Nanobody mutations against a DUF4258 domain-containing protein

The target is a DUF4258 domain-containing protein from Ectothiorhodospiraceae: MTKDGIGHPLGRGDATRLIHELARNADVTRIFSGHARQRMVERQVHADWVDQVLREGHVDQVRQENGSWRYRVVHVDPWGRTAVVTAIPDPLHLVIVTVTRSE

The starting nanobody, numbered sequentially rather than by an antibody scheme: QVQLQESGGGLVQAGGSLRLSCAASGNLSGIYFMGWYRQAPGKERELVAGILSSGFTLYADSVKGRFTISRDNAKNTVYLQMNSLKPEDTAVYYCAVLKLRRRGSGSYDDYWGQGTQVTVSS

Backbone model:
Amino acid sequence: MTKDGIGHPLGRGDATRLIHELARNADVTRIFSGHARQRMVERQVHADWVDQVLREGHVDQVRQENGSWRYRVVHVDPWGRTAVVTAIPDPLHLVIVTVTRSE
Amino acid sequence: QVQLQESGGGLVQAGGSLRLSCAASGNLSGIYFMGWYRQAPGKERELVAGILSSGFTLYADSVKGRFTISRDNAKNTVYLQMNSLKPEDTAVYYCAVLKLRRRGSGSYDDYWGQGTQVTVSS
Repeated sequence: MTKDGIGHPLGRGDATRLIHELARNADVTRIFSGHARQRMVERQVHADWVDQVLREGHVDQVRQENGSWRYRVVHVDPWGRTAVVTAIPDPLHLVIVTVTRSE
Repeated sequence: QVQLQESGGGLVQAGGSLRLSCAASGNLSGIYFMGWYRQAPGKERELVAGILSSGFTLYADSVKGRFTISRDNAKNTVYLQMNSLKPEDTAVYYCAVLKLRRRGSGSYDDYWGQGTQVTVSS
């Protein structure tokens, strides 16, 4: 698979649909960066909230950072808004780059 | 091991259509992704279209609305229907398969066909 194996950058709609597909697929590996894990602890963000964002949220931002394309996924629940920044190096890996939450 | 045989390439006038086929044989268990890439002279190889085992499809922006990927699971064959062809679609088209080594491991092997030439004249 080439470094552009899924055709980055994806538009917001295409990225949303792909992330939903990857989040629901048991063969896809989710990779949490050290930064994402730290932010989840600091902000008390549960893994279930991250999962819900990936399954049900929408991409509201597409940015290229550090040579890779990043997709910010956002979901609002009754208690707040969670954003998850992702990268998709290939169709088998979904990287959680960082997590933010506001109430 | 997976063997891939592409067919359907050729010379066509702008605005015309071609249909590429890629038949897979060998050990086909664990195929997760099948797709088409292309490489024009002096350019990097790029994804054209892909299909995941779930049926989810991906397309390069440059081909959306003109190309359609489909799969016949009974024949282990993936197709690329190319309509409204343009000179900039001229390239060698490669079929590629991503096969899982073990479920849930994130490990895979990729397999590539030899390529088929598509030439679109103006």

Every structure and outcome here reflects a computed view of the interface, not a laboratory measurement.

1. Would the Y32S variant outcompete the starting nanobody for the target? Yes, it is predicted to. In CDR1, Y32 lies against target P91 and L92 and hydrogen-bonds to the P91 backbone. Serine gives up P91, keeps L92 and hydrogen-bonds to target D27, as binder S53 now does too. A small hydroxyl side chain may fit better beside this carboxylate. Y32S is carried forward in the running best.

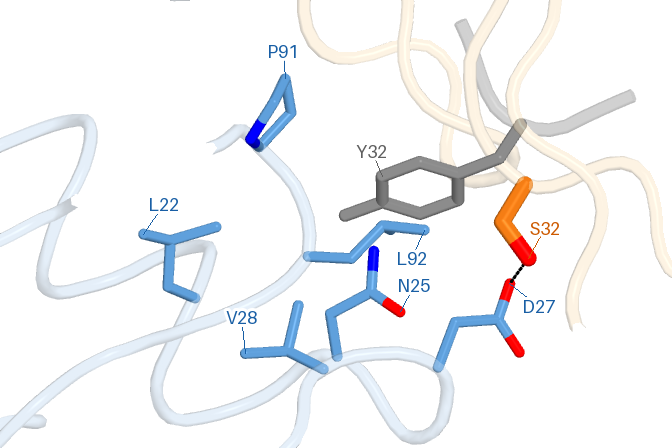
Y32S near target D27, P91 and L92, with the old side chain gray, the new one orange and target residues blue. Only one of the repeated predictions is pictured each time, with dashes for its possible hydrogen bonds; some don't hold up in repeat predictions, and the text doesn't count them.

2. Compared with the running best, does S32R+L100N improve binding? No, predicted binding declines sharply. R32 forms a salt bridge with target D27, but the hydrogen bonds from binder S32 and S53 disappear. In CDR3, N100 only grazes target D27, where leucine rests against it, and binder L98 loses target L92. The new charge pair apparently cannot make up for the poorer fit, though either mutation could be responsible.

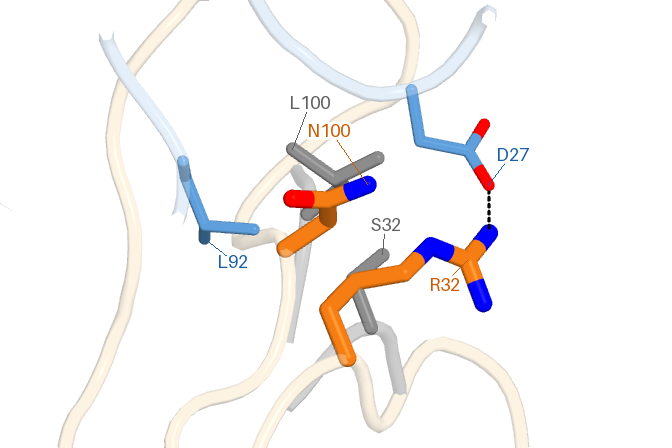
S32R+L100N with target D27 and L92.

3. True or false: S32N+F56Y weakens binding? True, the variant is predicted to be far weaker. In the running best, S32 hydrogen-bonds to target D27, and F56 in CDR2 covers helical target residues R17, L18 and E21. The variant cannot be placed reliably, so no contacts show whether the longer amide or the added hydroxyl is at fault.

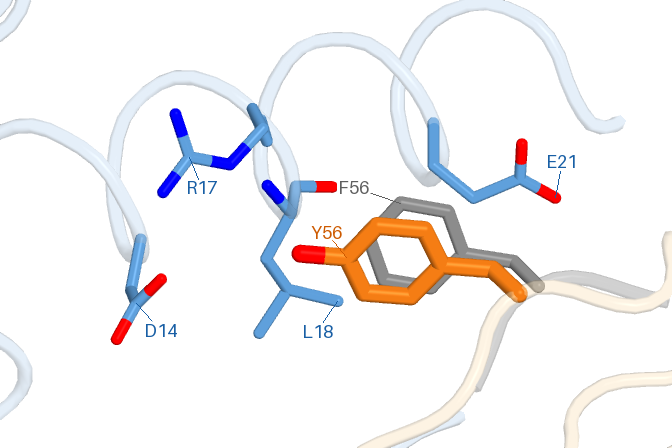
F56Y with target D14, R17, L18 and E21.

4. Would L52T+L100N outcompete the running best? No, it is expected to lose by a wide margin. L52 in CDR2 leans on target E21, and L100 on target D27. With both replaced by smaller polar residues, no dependable binding arrangement emerges. Lost nonpolar surface is a plausible cause.

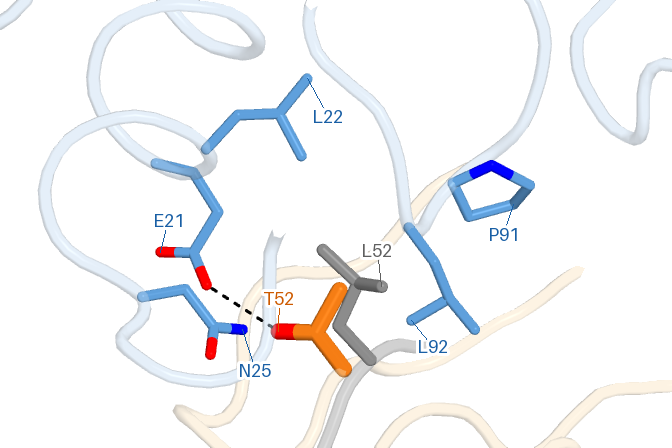
L52T with target E21, L22 and P91.

5. Does L52Y+L100I bind better than the running best? Yes, predicted binding improves. Where leucine meets only target E21, Y52 also reaches L18, L22 and P91 and hydrogen-bonds to the P91 backbone. I100 keeps the contact with target D27, while binder S53 loses its bond there. The ring's reach across a hydrophobic patch is a likely explanation, though neither mutation is tested alone. Both are carried forward.

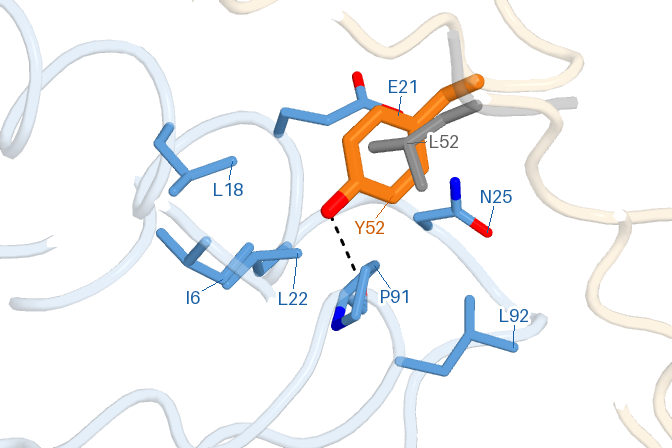
L52Y with target L18, E21, L22 and P91.

6. True or false: F56M+I100L makes a weaker binder? True, modelled binding weakens. M56 still meets target R17, L18 and E21, and the restored L100 still meets D27, while binder framework residue L47 loses target G5. Such similar contacts explain little. A flexible methionine may cover the helix less well than a flat ring, or isoleucine may suit position 100 better.

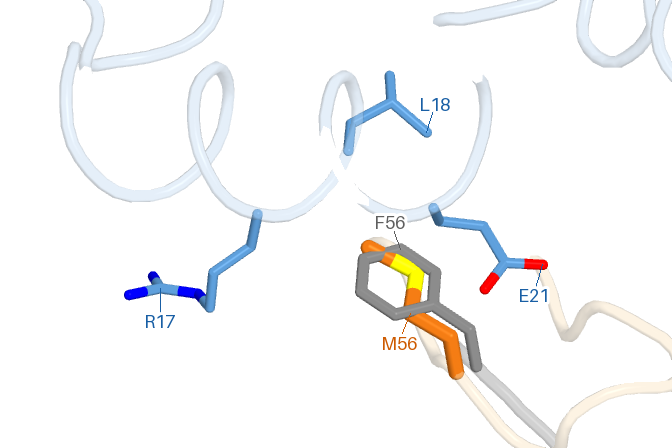
F56M with target R17, L18 and E21.

7. Would F33G+L98N beat the running best to the target? No, it is predicted to lose heavily. F33 in CDR1 and L98 in CDR3 both press against target P91, and L98 also touches M1 and L92. The variant has no trustworthy placement. Removing the ring and making the leucine polar probably strips away a hydrophobic seat for the target's proline loop.

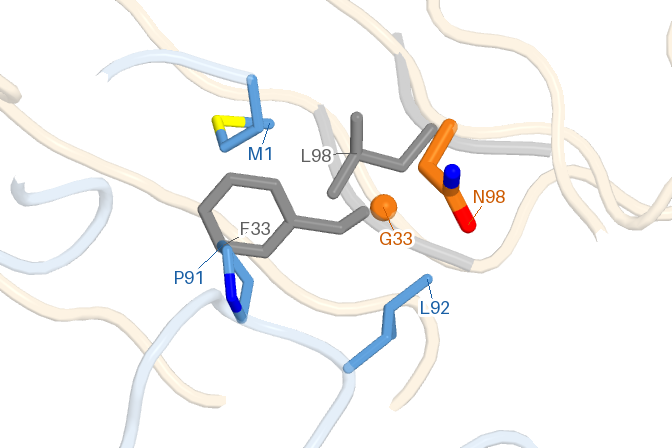
F33G+L98N laid onto the earlier design's pose, with target M1, P91 and L92.

8. Relative to the running best, has Y52H+S54A improved binding? No, computed binding falls steeply. Y52 spans the target's helix and P91, while S54, also in CDR2, hydrogen-bonds to target E21. Histidine is smaller and more polar than tyrosine, and alanine has no hydroxyl, so both interactions may suffer. The variant's position is too uncertain to confirm this.

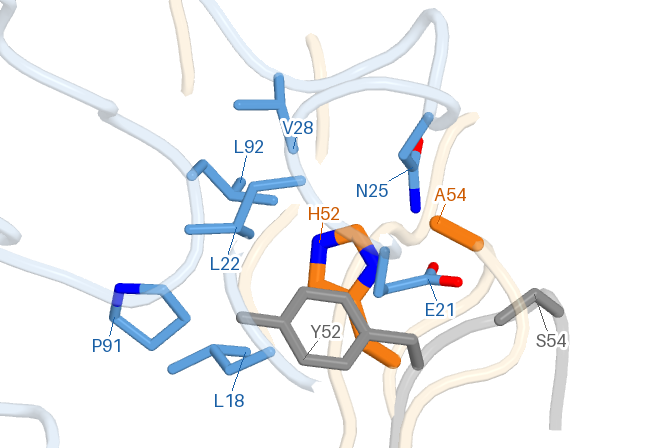
Y52H+S54A laid onto the earlier design's pose, with target L18, E21, L22 and P91.

9. True or false: Y108W weakens binding? False; predicted binding barely shifts. In CDR3, Y108 lies along target D90, L92 and H93 and hydrogen-bonds to D90. Tryptophan keeps those neighbours, drops the bond and reaches target M1, as does binder W112. The extra contact may offset the bond, or the bond may matter little. Y108 stays.

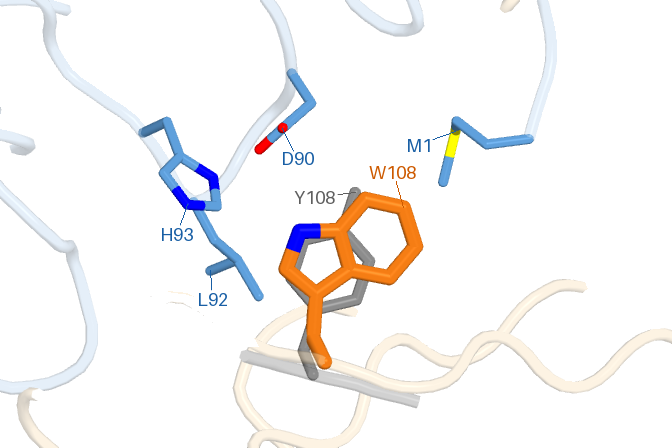
Y108W with target M1, D90, L92 and H93.

10. Would F33Y+L58I outcompete the running best? Yes, the prediction is that it would. Y33 keeps a ring against target P91, and I58 in CDR2, like leucine, only brushes the target. Elsewhere, binder Y108 and W112 gain target M1, binder L47 trades target G5 for G7, and binder Y52 loses target E21. A closer fit around the target's N-terminus may help, but the contacts single out neither mutation. Both are carried forward.

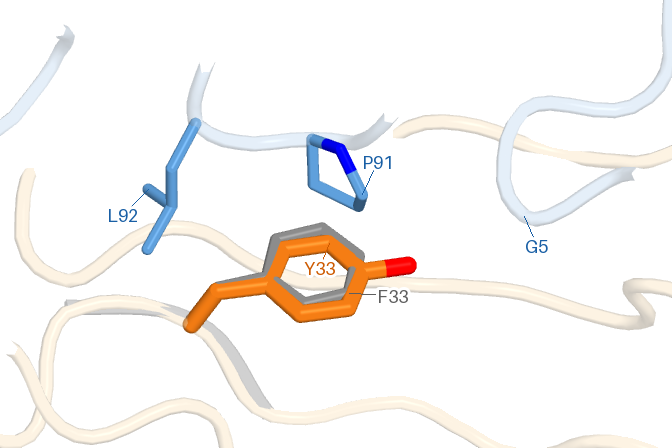
F33Y with target G5, P91 and L92.

11. Does Y33N+Y52F improve on the running best? No, predicted binding declines greatly. N33 hardly reaches target P91, and F52 keeps target L18 and P91 but loses L22 and the backbone hydrogen bond. The nanobody shifts, and its Y37, L47 and L98 lose interactions with target G5, G7 and M1, respectively. This suggests that the hold around P91 helps align the wider interface.

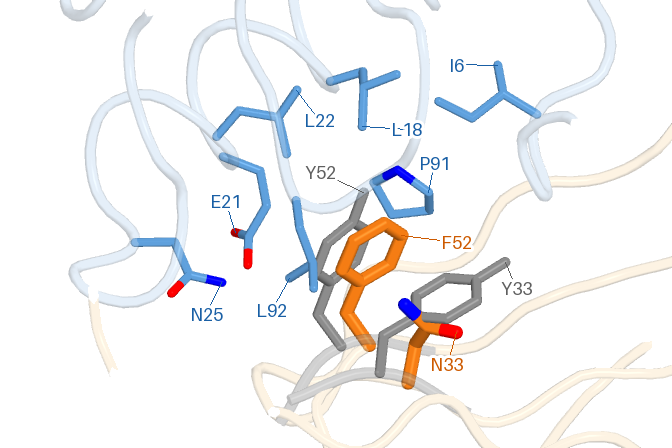
Y33N+Y52F with target L18, L22 and P91.

12. True or false: F56K+Y108H makes a weaker binder? True, it is modelled as much weaker. K56 leaves target R17, L18 and E21 for N25 and the R24 backbone. H108 loses target M1, H93 and the hydrogen bond to D90. The binder settles differently, and its S32 parts from target D27. Lysine plausibly suits neither hydrophobic L18 nor positive R17 on the target, although the histidine may contribute.

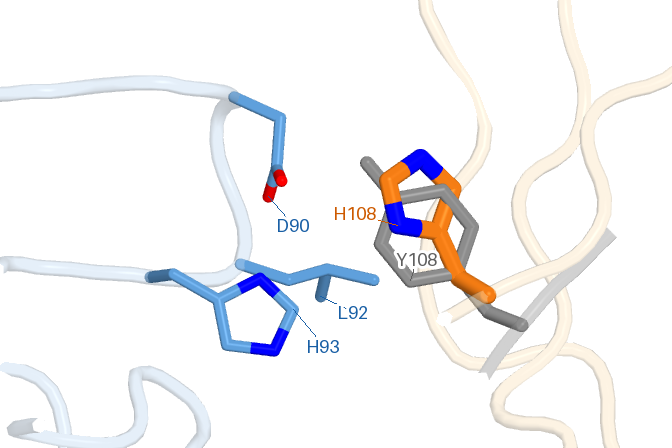
Y108H with target D90, L92 and H93, the old binder laid onto the new pose.

13. Would S54G+F56V win out over the running best? No, it is expected to lose. Glycine gives up the hydrogen bond to target E21, and valine touches E21 but falls short of R17 and L18. New contacts, including binder Y52 with target E21 and binder I58 with target L18, apparently do not compensate for shrinking these helix-facing side chains.

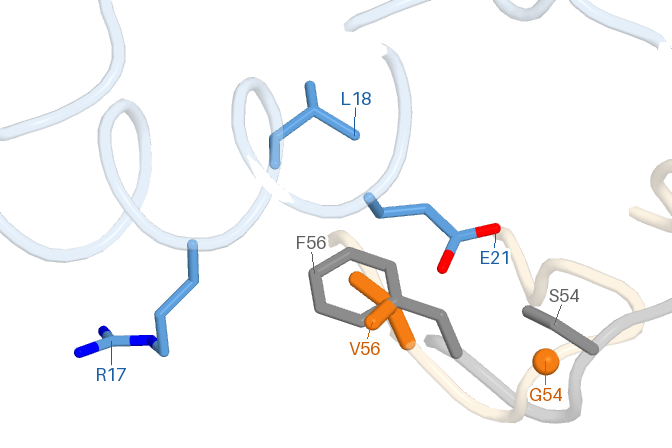
S54G+F56V with target R17, L18 and E21.

14. Compared with the running best, does Y33K+L98K bind better? No, predicted binding is far poorer. Y33 and L98 normally meet target P91, with L98 also against M1 and L92. No convincing complex emerges for the variant. Burying charged lysines against these nonpolar side chains would probably be costly.

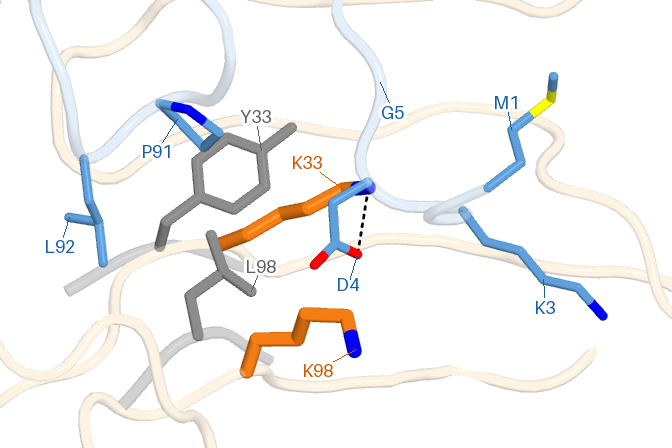
Y33K+L98K with target M1, K3, P91 and L92.

15. True or false: Y108V weakens binding? False; computed binding hardly changes. Valine keeps target L92 and H93 but loses M1 and D90, including the hydrogen bond, while binder Y52 gains target L92. Neither the ring nor its hydroxyl seems essential here. The running best keeps Y108.

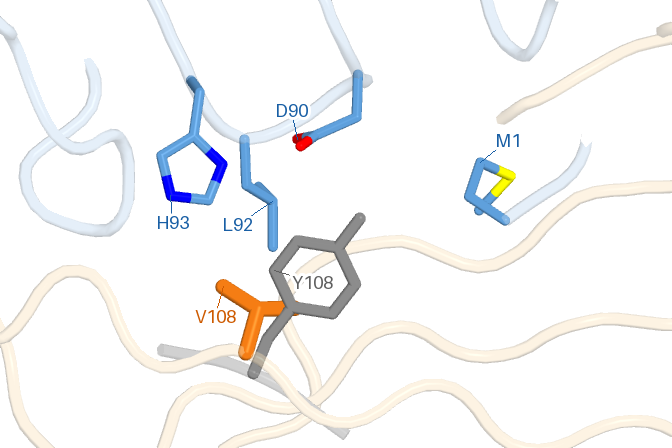
Y108V with target M1, D90, L92 and H93.

16. Would Y108M outcompete the running best? Plausibly not; they are predicted to be evenly matched. Methionine lies along target D90, L92 and H93 without tyrosine's hydrogen bond or M1 contact, and binder Y52 again gains target L92. The position appears to accept hydrophobic side chains of quite different shapes. Y108 is retained.

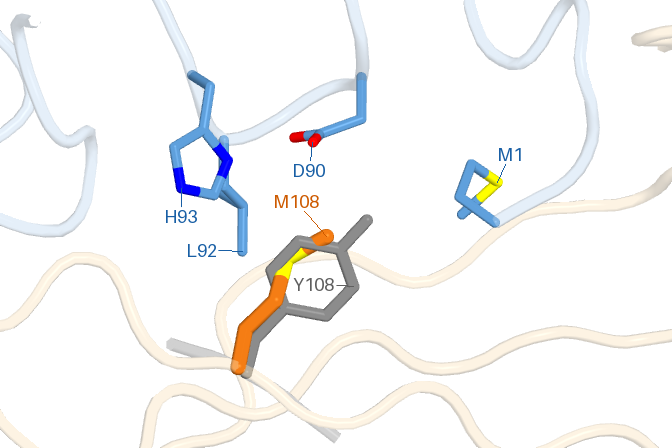
Y108M with target M1, D90, L92 and H93.

17. Has Y33H+G106N improved binding over the running best? No, predicted binding drops sharply. H33 still meets target P91, and N106 in CDR3 keeps glycine's backbone hydrogen bond to target H93, so the local contacts do not explain the drop. Farther off, binder Y37 loses its contact and hydrogen bond with target G5, binder L47 moves from target G7 to G5, and binder S105 gains a backbone bond to target T29. A disturbed framework fit may be the cost.

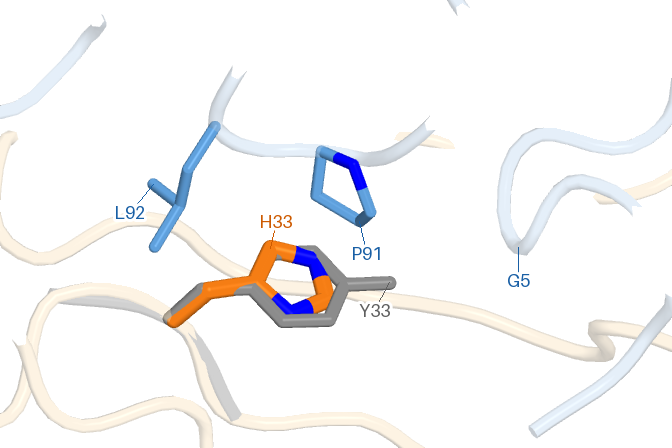
Y33H with target G5, P91 and L92.

The best design overall carries Y32S+F33Y+L52Y+L58I+L100I and is predicted to bind far better than the starting nanobody: QVQLQESGGGLVQAGGSLRLSCAASGNLSGISYMGWYRQAPGKERELVAGIYSSGFTIYADSVKGRFTISRDNAKNTVYLQMNSLKPEDTAVYYCAVLKIRRRGSGSYDDYWGQGTQVTVSS

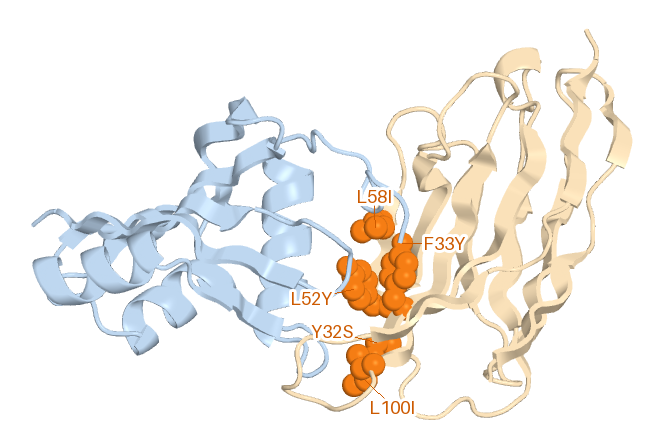
The final complex, with the target pale blue, the binder pale orange and side chains that differ from the start as orange spheres.

The predictions favor a binder that surrounds target P91 and L92 with aromatic and aliphatic side chains: tyrosine at 33, leucine at 98, and a tyrosine at 52 that both bonds to the P91 backbone and reaches target L18 and L22. Along the target's helix, they favor phenylalanine at 56 and a serine at 54 bonded to E21. Beside target D27, they favor a small hydrogen-bonding serine at 32 and isoleucine at 100. Of these preferences, only serine over tyrosine at 32 is shown in isolation; the rest are inferred from paired mutations.

In the modelled complex, binder Y37, L47, D110 and W112 hold the target's N-terminal stretch, while binder K64 and R103 form salt bridges with target D14 and D27, though none of these binder residues is varied. Binder position 108 is tolerant, with tyrosine, tryptophan, valine and methionine faring about equally.

The predictions disfavor variants that put lysine or small polar residues in place of the binder's hydrophobic side chains at 33, 52, 56, 98 or 100, that remove the ring at 33 or 56, or that enlarge residue 32, even when this adds a salt bridge.